The target was a helix-turn-helix domain-containing protein from Peptoniphilaceae, possibly a single domain of a longer chain. The binder was a helical miniprotein of 74 residues.

Target sequence: MINVNKLKAIFVENGKNQKDVAKMLGISENTMSIKLKKGILNSDEIFKLIDIFEIKNPTDIFFVNDVTLEETKEN

Starting binder: MSDEEKRVVRRFAESLFEMIKKARKKLGEEEVKQKAQNFLSLTYELFKEHAGEKKAKEMIAEIEKIVEEKLAAD

A model of the two together, with the target as the first chain:
Amino acid sequence: MINVNKLKAIFVENGKNQKDVAKMLGISENTMSIKLKKGILNSDEIFKLIDIFEIKNPTDIFFVNDVTLEETKEN
Amino acid sequence: MSDEEKRVVRRFAESLFEMIKKARKKLGEEEVKQKAQNFLSLTYELFKEHAGEKKAKEMIAEIEKIVEEKLAAD
Repeated sequence: MINVNKLKAIFVENGKNQKDVAKMLGISENTMSIKLKKGILNSDEIFKLIDIFEIKNPTDIFFVNDVTLEETKEN
Repeated sequence: MSDEEKRVVRRFAESLFEMIKKARKKLGEEEVKQKAQNFLSLTYELFKEHAGEKKAKEMIAEIEKIVEEKLAAD
């Protein structure tokens, strides 16, 4: 699953709105909206985002639910 | 590997390196190893979906090489 809030923060830091990002990924803005609402991107979209935005911590954004056991320990 | 794939591989390697460095400050060696293994397992599945099993194994091996080099230099 995807940390949509962190991903959106990266878009803002780079001066990009959701429409801009949809164009970069080659999908419609409506499709992008649905994907972000569901927190699901395909592997090719994830690769493009990491490369375009030079994402330093891709696991914190794209693998959130798969590594959450440590977060539940803290709580 | 394509140029995009090489750049993405390097981003994951840098992320894993930083995670290991941070984890070593708070956690024991066994737990750090488990976190690194979990990281690589999830990353492999992403790479496999993107480019298939053969390419994914190559990309994971490159990540491991880069991280080993960074840890040795650190």

The site centred on a hydrophobic patch formed by the target's I46, F47, I50, P58 and F63. Around it lay polar S43 and T59 and acidic D44, D51, E54, D60 and D66. The binder met this surface mainly with helices 1 and 2, with M59 reaching in from helix 3.

The structures and all effects on binding described here came from computation, not experiment. In each round a script made replacements in the best binder so far, the parent, and the variant was compared with it.

## Round 1: positions 7, 12 and 46

With R7→Y + F12→H + L46→W, binding was predicted to be severely compromised. In the parent, R7 formed a salt bridge with target D51, while F12 and L46 covered much of the hydrophobic patch. The variant could not be placed reliably on the target, so its contacts were unknown. Lost charge, a more polar ring and added bulk were all plausible causes. The starting binder remained the parent.

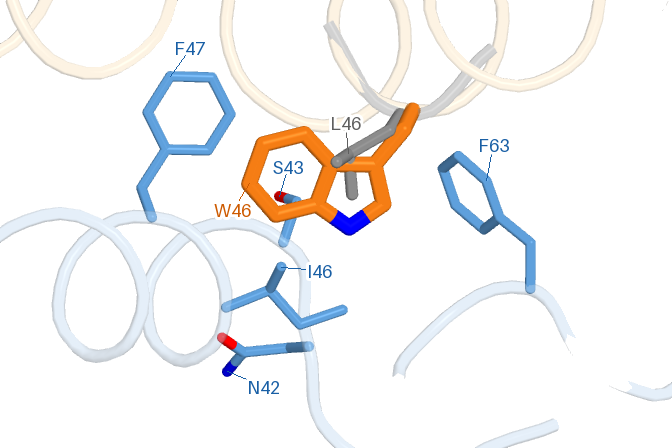
L46→W, with the variant laid onto the parent's pose near target S43, I46, F47 and F63, showing the old side chain in gray, the new in orange and target residues in blue. The close-ups each come from a single predicted structure, whose polar contacts are dashed; only those that persist from model to model count as bonds in the text.

## Round 2: position 31

After E31→Q, recognition of the target was expected to continue much as before. Neither side chain made a lasting contact from this position in helix 2, which probably explains why removing the charge mattered so little. The replacement was not kept.

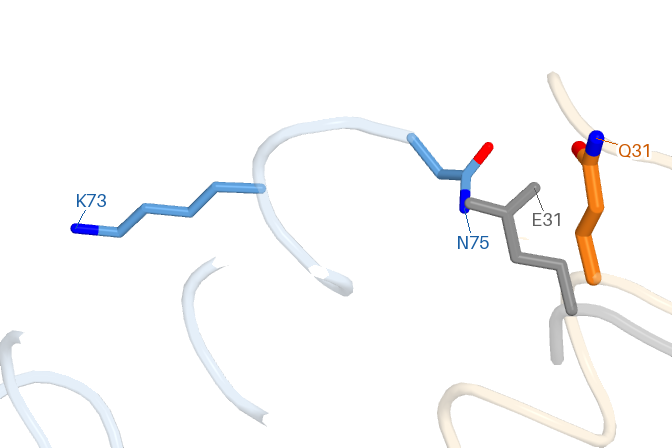
E31→Q, with target K73 and N75.

## Round 3: positions 12, 15 and 26

The affinity of the F12→I + S15→A + K26→Y variant was estimated to be far below the parent's. F12 had rested against target I50, P58, T59 and F63, whereas isoleucine only grazed P58. S15 had also lain against P58, and alanine merely brushed the stretch from K56 to T59. Position 26 stayed clear of the target. Losing the ring's broad coverage seemed the likeliest cause, though it was not tested alone. The parent stood.

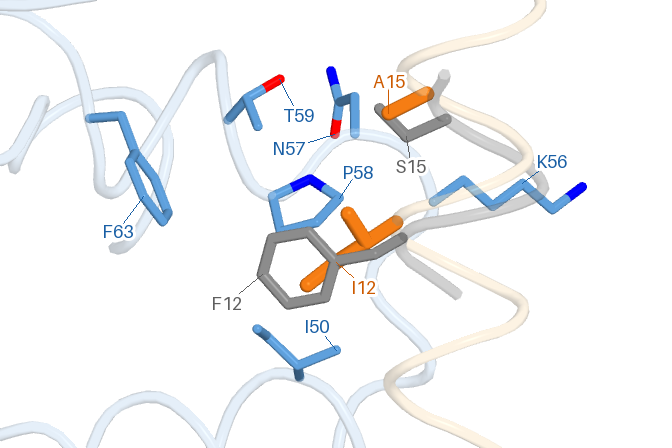
F12→I and S15→A, with target I50, K56, N57, P58, T59 and F63.

## Round 4: positions 5 and 49

In the model, E5→W + E49→I impaired recognition. E5 had lightly touched target F47, and tryptophan found no stable contact in its place. Isoleucine lay against target S43 as E49 had, but could offer its hydroxyl no hydrogen bond. The neighbouring binder residue H50 also lost its backbone hydrogen bond with S43, suggesting that this polar edge had been disturbed. Neither replacement was retained.

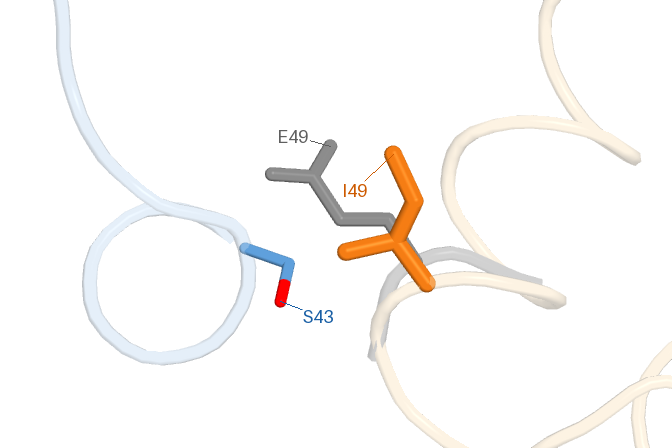
E49→I, with target S43.

## Round 5: positions 35 and 50

K35→G + H50→F was calculated to diminish binding sharply. Binder H50 had hydrogen-bonded with target S43 and D44 while leaning on target F47, and K35 had no regular partner. No trustworthy arrangement emerged for the variant. Phenylalanine keeps a ring but lacks histidine's hydrogen-bonding nitrogens, and glycine tends to destabilise helices, so either might have been responsible. The parent was unchanged.

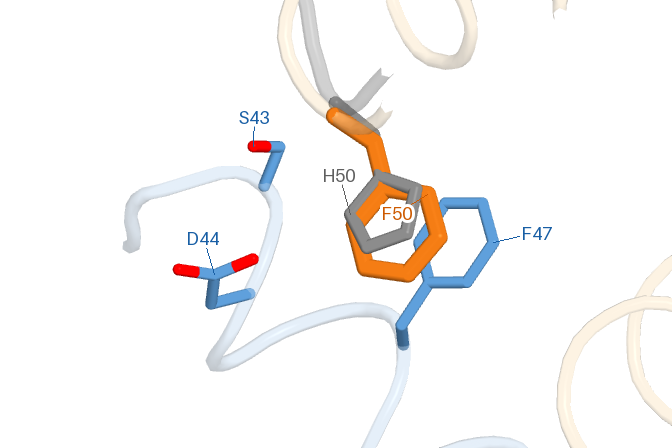
H50→F, with target S43, D44 and F47.

## Round 6: position 39

For F39→R, the predicted verdict was better binding. The phenylalanine in helix 2 had simply rested on target T59. Arginine preserved that contact and added a hydrogen bond to the same residue, while bringing positive charge near target D60. This rim of the site apparently suited a long polar side chain better than an aromatic one. The variant became the parent.

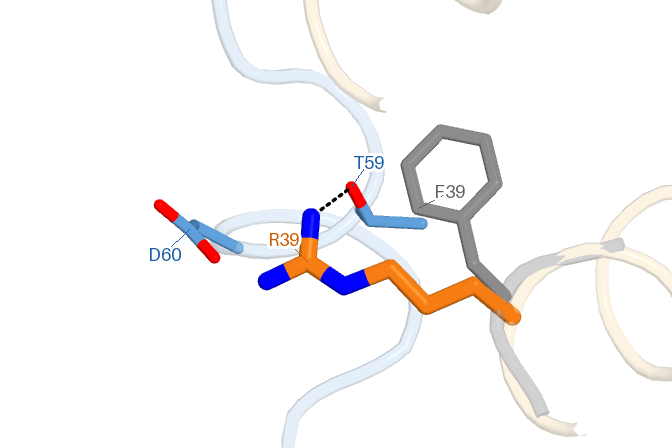
F39→R, with target T59 and D60.

## Round 7: positions 4 and 19

With E4→R + M19→F, binding was predicted to improve. E4, early in helix 1, had placed a negative charge beside target D51. Arginine turned that repulsion into a salt bridge and also lay against target K48. Position 19 had no persistent contact before or after, so the charge reversal was the more obvious explanation, although it was not isolated.

Target T59 meanwhile lost its contact with binder F12 and its hydrogen bonds with binder S15 and R39, and R39 now paired with target D60. Both replacements were carried forward.

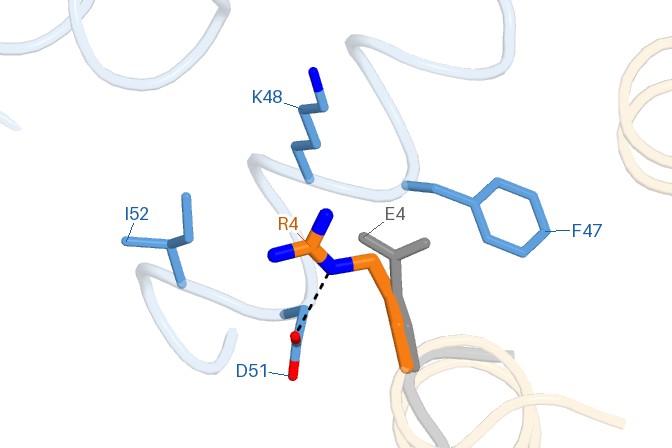
E4→R, with target F47, K48, D51 and I52.

## Round 8: positions 35 and 39

After K35→G + R39→H, recognition was expected to deteriorate. Histidine still sat on target T59, but, being shorter and mostly uncharged, did not reproduce arginine's salt bridge with D60. Binder S15 regained its hydrogen bond to T59, apparently without making up the difference. Position 35 stayed off the interface, though glycine may have weakened helix 2. The parent was retained.

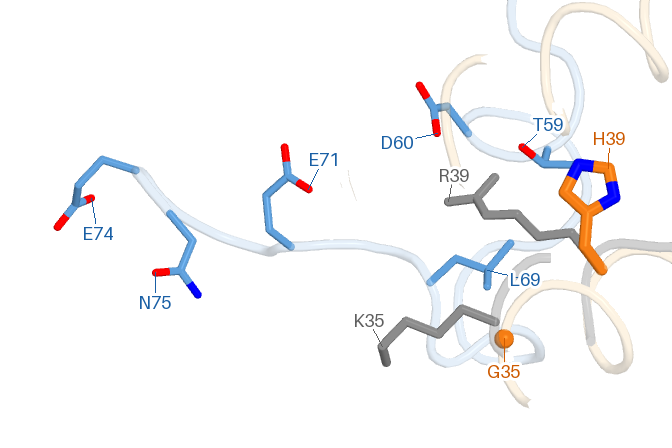
R39→H and K35→G, with target T59, D60, L69 and E71.

## Round 9: positions 19 and 59

The F19→L + M59→Q variant had a lower estimated affinity than the parent. Binder M59 had reached from helix 3 to target F47, and the similarly sized but polar glutamine lost that contact. Position 19 engaged the target in neither form. Elsewhere, binder R39 traded its salt bridge with D60 for a hydrogen bond to T59, and H50 settled against target D44. Poorer hydrophobic cover of F47 was a reasonable, if unproven, explanation. The variant was dropped.

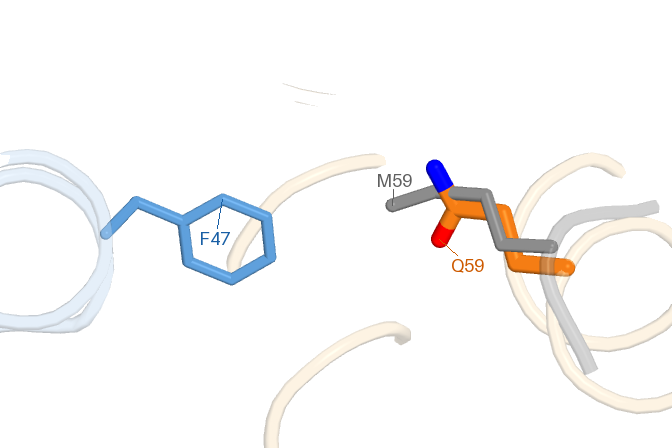
M59→Q, with target F47.

## Round 10: positions 11, 49 and 55

According to the model, R11→K + E49→D + K55→E enhanced recognition. Lysine lay across target I50 and E54 as arginine had, preserving a positive charge near an acid. Aspartate, one carbon shorter than glutamate, stayed against target S43 and gained a hydrogen bond with it, and binder H50 gained contact with D44. Position 55, in helix 3, had no stable partner. A closer fit around S43 and D44 may have helped, but the replacements could not be credited separately. All three entered the parent.

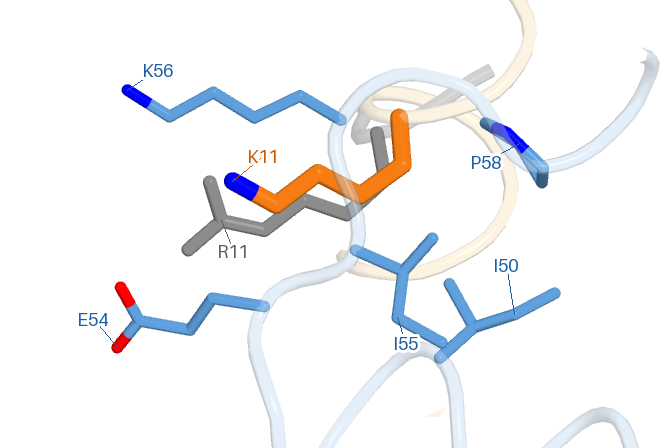
R11→K, with target I50, E54, I55, K56 and P58.

## Round 11: position 34

Q34→R was calculated to make no real difference to binding. Where glutamine had no partner, arginine formed a salt bridge with target E70, and binder K35 came to lie against E71. These residues belong to the target's C-terminal stretch, outside the main site, where exposed contacts may be worth little. The replacement was not adopted.

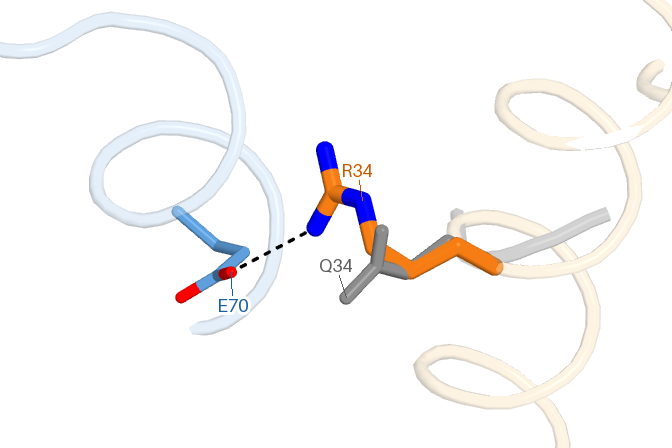
Q34→R, with target E70.

## Round 12: positions 11 and 47

For K11→N + F47→Y, the prediction was much worse binding. K11 had spanned target I50 and E54, and the binder's F47 had rested on the target's own F47. The variant's placement was too uncertain to read contacts from. Asparagine lacks the length and charge shared by lysine and arginine, while tyrosine could have pushed a hydroxyl into a hydrophobic contact. The parent stayed in place.

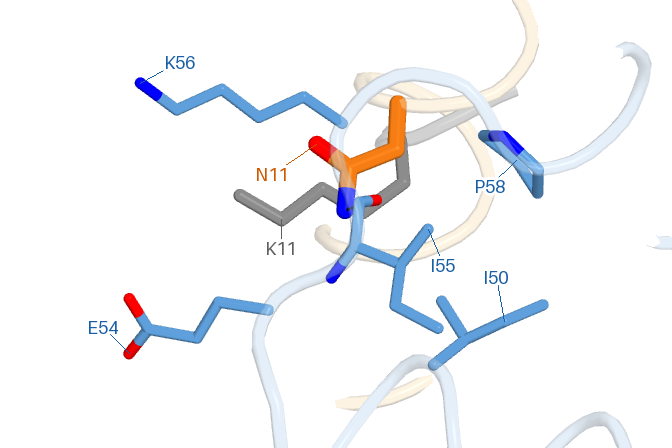
K11→N, with target I50, E54, I55, K56 and P58.

## Round 13: position 46

With L46→Q, binding was predicted to suffer heavily. From helix 2, leucine had touched target S43, I46, F47 and F63. Glutamine kept S43 and F63 but lost I46 and F47, and binder E5 also slipped off target F47. As a lone replacement, this was direct evidence that the position mattered, most likely because a polar amide is a poor partner for the middle of a hydrophobic patch. Leucine was kept.

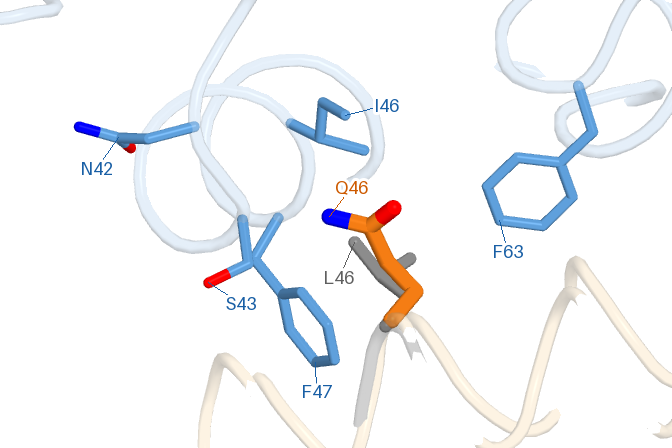
L46→Q, with target N42, S43, I46, F47 and F63.

## Round 14: positions 7, 26 and 39

After R7→E + K26→A + R39→H, recognition was expected to deteriorate greatly. Glutamate at position 7 gave up the salt bridge with target D51 and was left just skimming that like-charged residue. Histidine hydrogen-bonded to target T59 but lost the bridge to D60. Position 26 remained out of contact.

The binder's F12 and S15 gained contacts around target N57 and T59, while its R4 left K48, its E5 left F47 and its H50 lost the backbone hydrogen bond with S43. Removing two charge pairs from an acidic rim probably accounted for much of the decline. None of the replacements was kept.

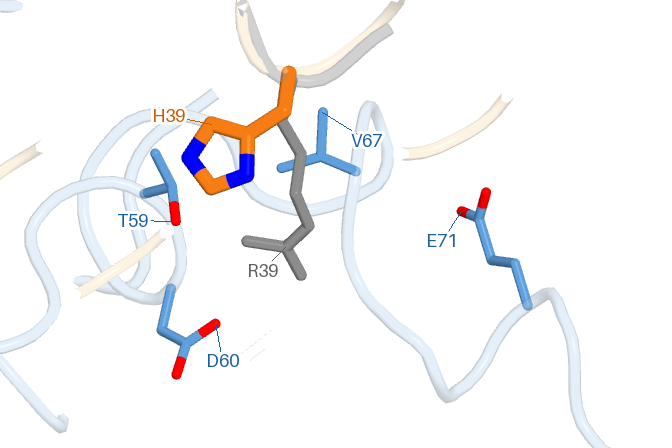
R39→H, with target T59, D60, V67 and E71.

## Round 15: positions 34 and 35

The affinity of the Q34→R + K35→A variant was estimated to be close to the parent's. Neither helix 2 position held on to the target, before or after. The salt bridge from R34 to target E70 seen in round 11 did not recur, which suggested it was a marginal interaction. The parent carried on.

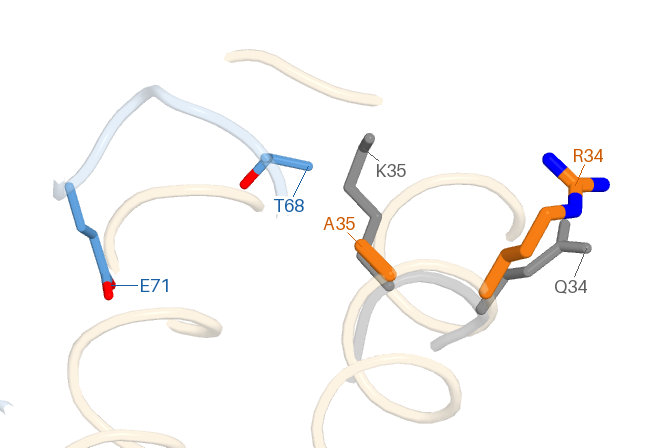
K35→A and Q34→R, with target T68 and E71.

## Round 16: positions 12 and 19

In the model, F12→L + F19→M badly impaired recognition. F12 had bridged target I50, P58 and F63, but leucine reached only P58. Position 19 returned to its original methionine, still without a contact. Binder R39 again exchanged its D60 salt bridge for a hydrogen bond to T59, and H50 no longer lay against D44. As with isoleucine in round 3, a smaller hydrophobic side chain seemed unable to cover the same ground as the ring. The variant was set aside.

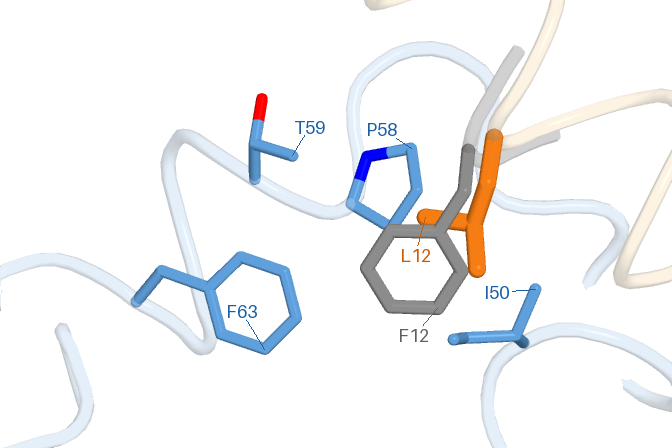
F12→L, with target I50, P58, T59 and F63.

## Round 17: positions 32, 34 and 35

V32→T + Q34→R + K35→A was calculated to leave binding essentially unchanged. These helix 2 positions lacked lasting contacts in both parent and variant. Binder F19 picked up a contact with target L69, another addition on the C-terminal stretch that brought no evident benefit. The parent was retained.

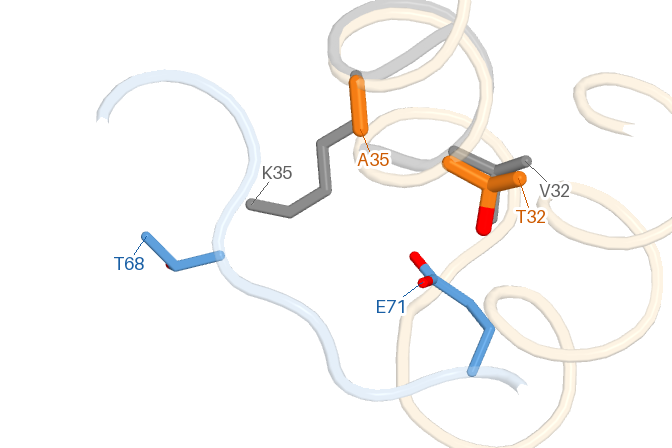
K35→A and V32→T, with target T68 and E71.

## Round 18: position 70

For K70→M, the forecast was no appreciable difference in binding. This position near the end of helix 3 lay away from the target, so neither lysine's charge nor methionine's hydrophobic chain had a partner there. The replacement was not carried forward.

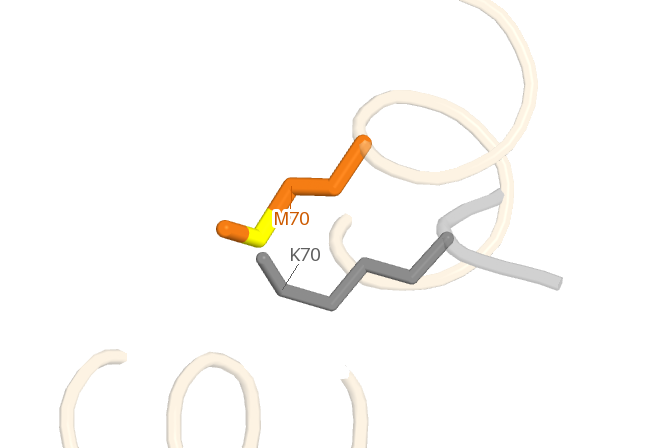
K70→M, with no target residue close enough to be drawn.

## Round 19: positions 5 and 34

With E5→N + Q34→R, binding was predicted to be largely unaffected. Asparagine lay against target F47 as glutamate had, suggesting that this contact did not need a negative charge. R34 again found no consistent partner. The parent was left as it was.

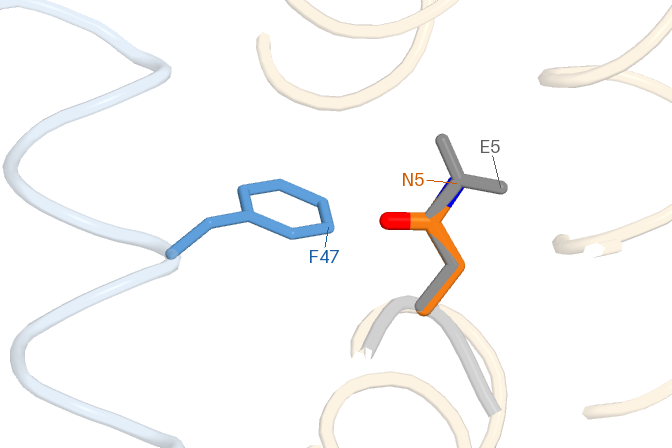
E5→N, with target F47.

## The final design

The best binder was the one from round 10, carrying E4→R + R11→K + M19→F + F39→R + E49→D + K55→E. It was predicted to bind far better than the starting design, and its interface was modelled with confidence.

Final binder: MSDREKRVVRKFAESLFEFIKKARKKLGEEEVKQKAQNRLSLTYELFKDHAGEKEAKEMIAEIEKIVEEKLAAD

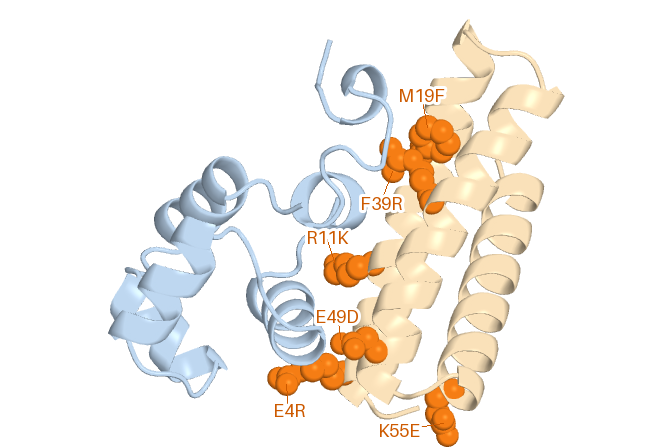
The whole final complex, with the target in pale blue, the binder in pale orange and the side chains that differ from the start as orange spheres.

## What the target wanted

The predictions favored thorough hydrophobic cover of the central patch. Binder L46 lay over target I46, F47 and F63, and F12 spanned target I50, P58 and F63. Glutamine at 46 was costly by itself, and every variant lacking F12 fared far worse, though each carried other replacements. Binder V8, F47 and M59 added cover around target F47, and L42 lay against target F63 and D66, although V8 and L42 were never varied.

On the acidic rim, the predictions favored long, positively charged binder side chains: arginines at 4 and 7 for target D51, arginine at 39 for target T59 and D60, and lysine or arginine at 11 across target I50 and E54. At the edge formed by target S43 and D44, they favored hydrogen-bonding residues, the binder's D49 and H50. Among the gains, only F39→R was tested alone.

The changes to avoid, on these predictions and mostly on evidence from combined replacements, were shrinking F12, making the hydrophobic contacts polar, placing acids opposite target D51, shortening the basic side chains and putting hydrophobic residues at 49 or 50. Glycine at 35 appeared only in poorer variants, whereas alanine there was tolerated. The replacements tried at binder positions 31, 32, 34 and 70, and the extra contacts with the target's C-terminal stretch, offered no predicted gain.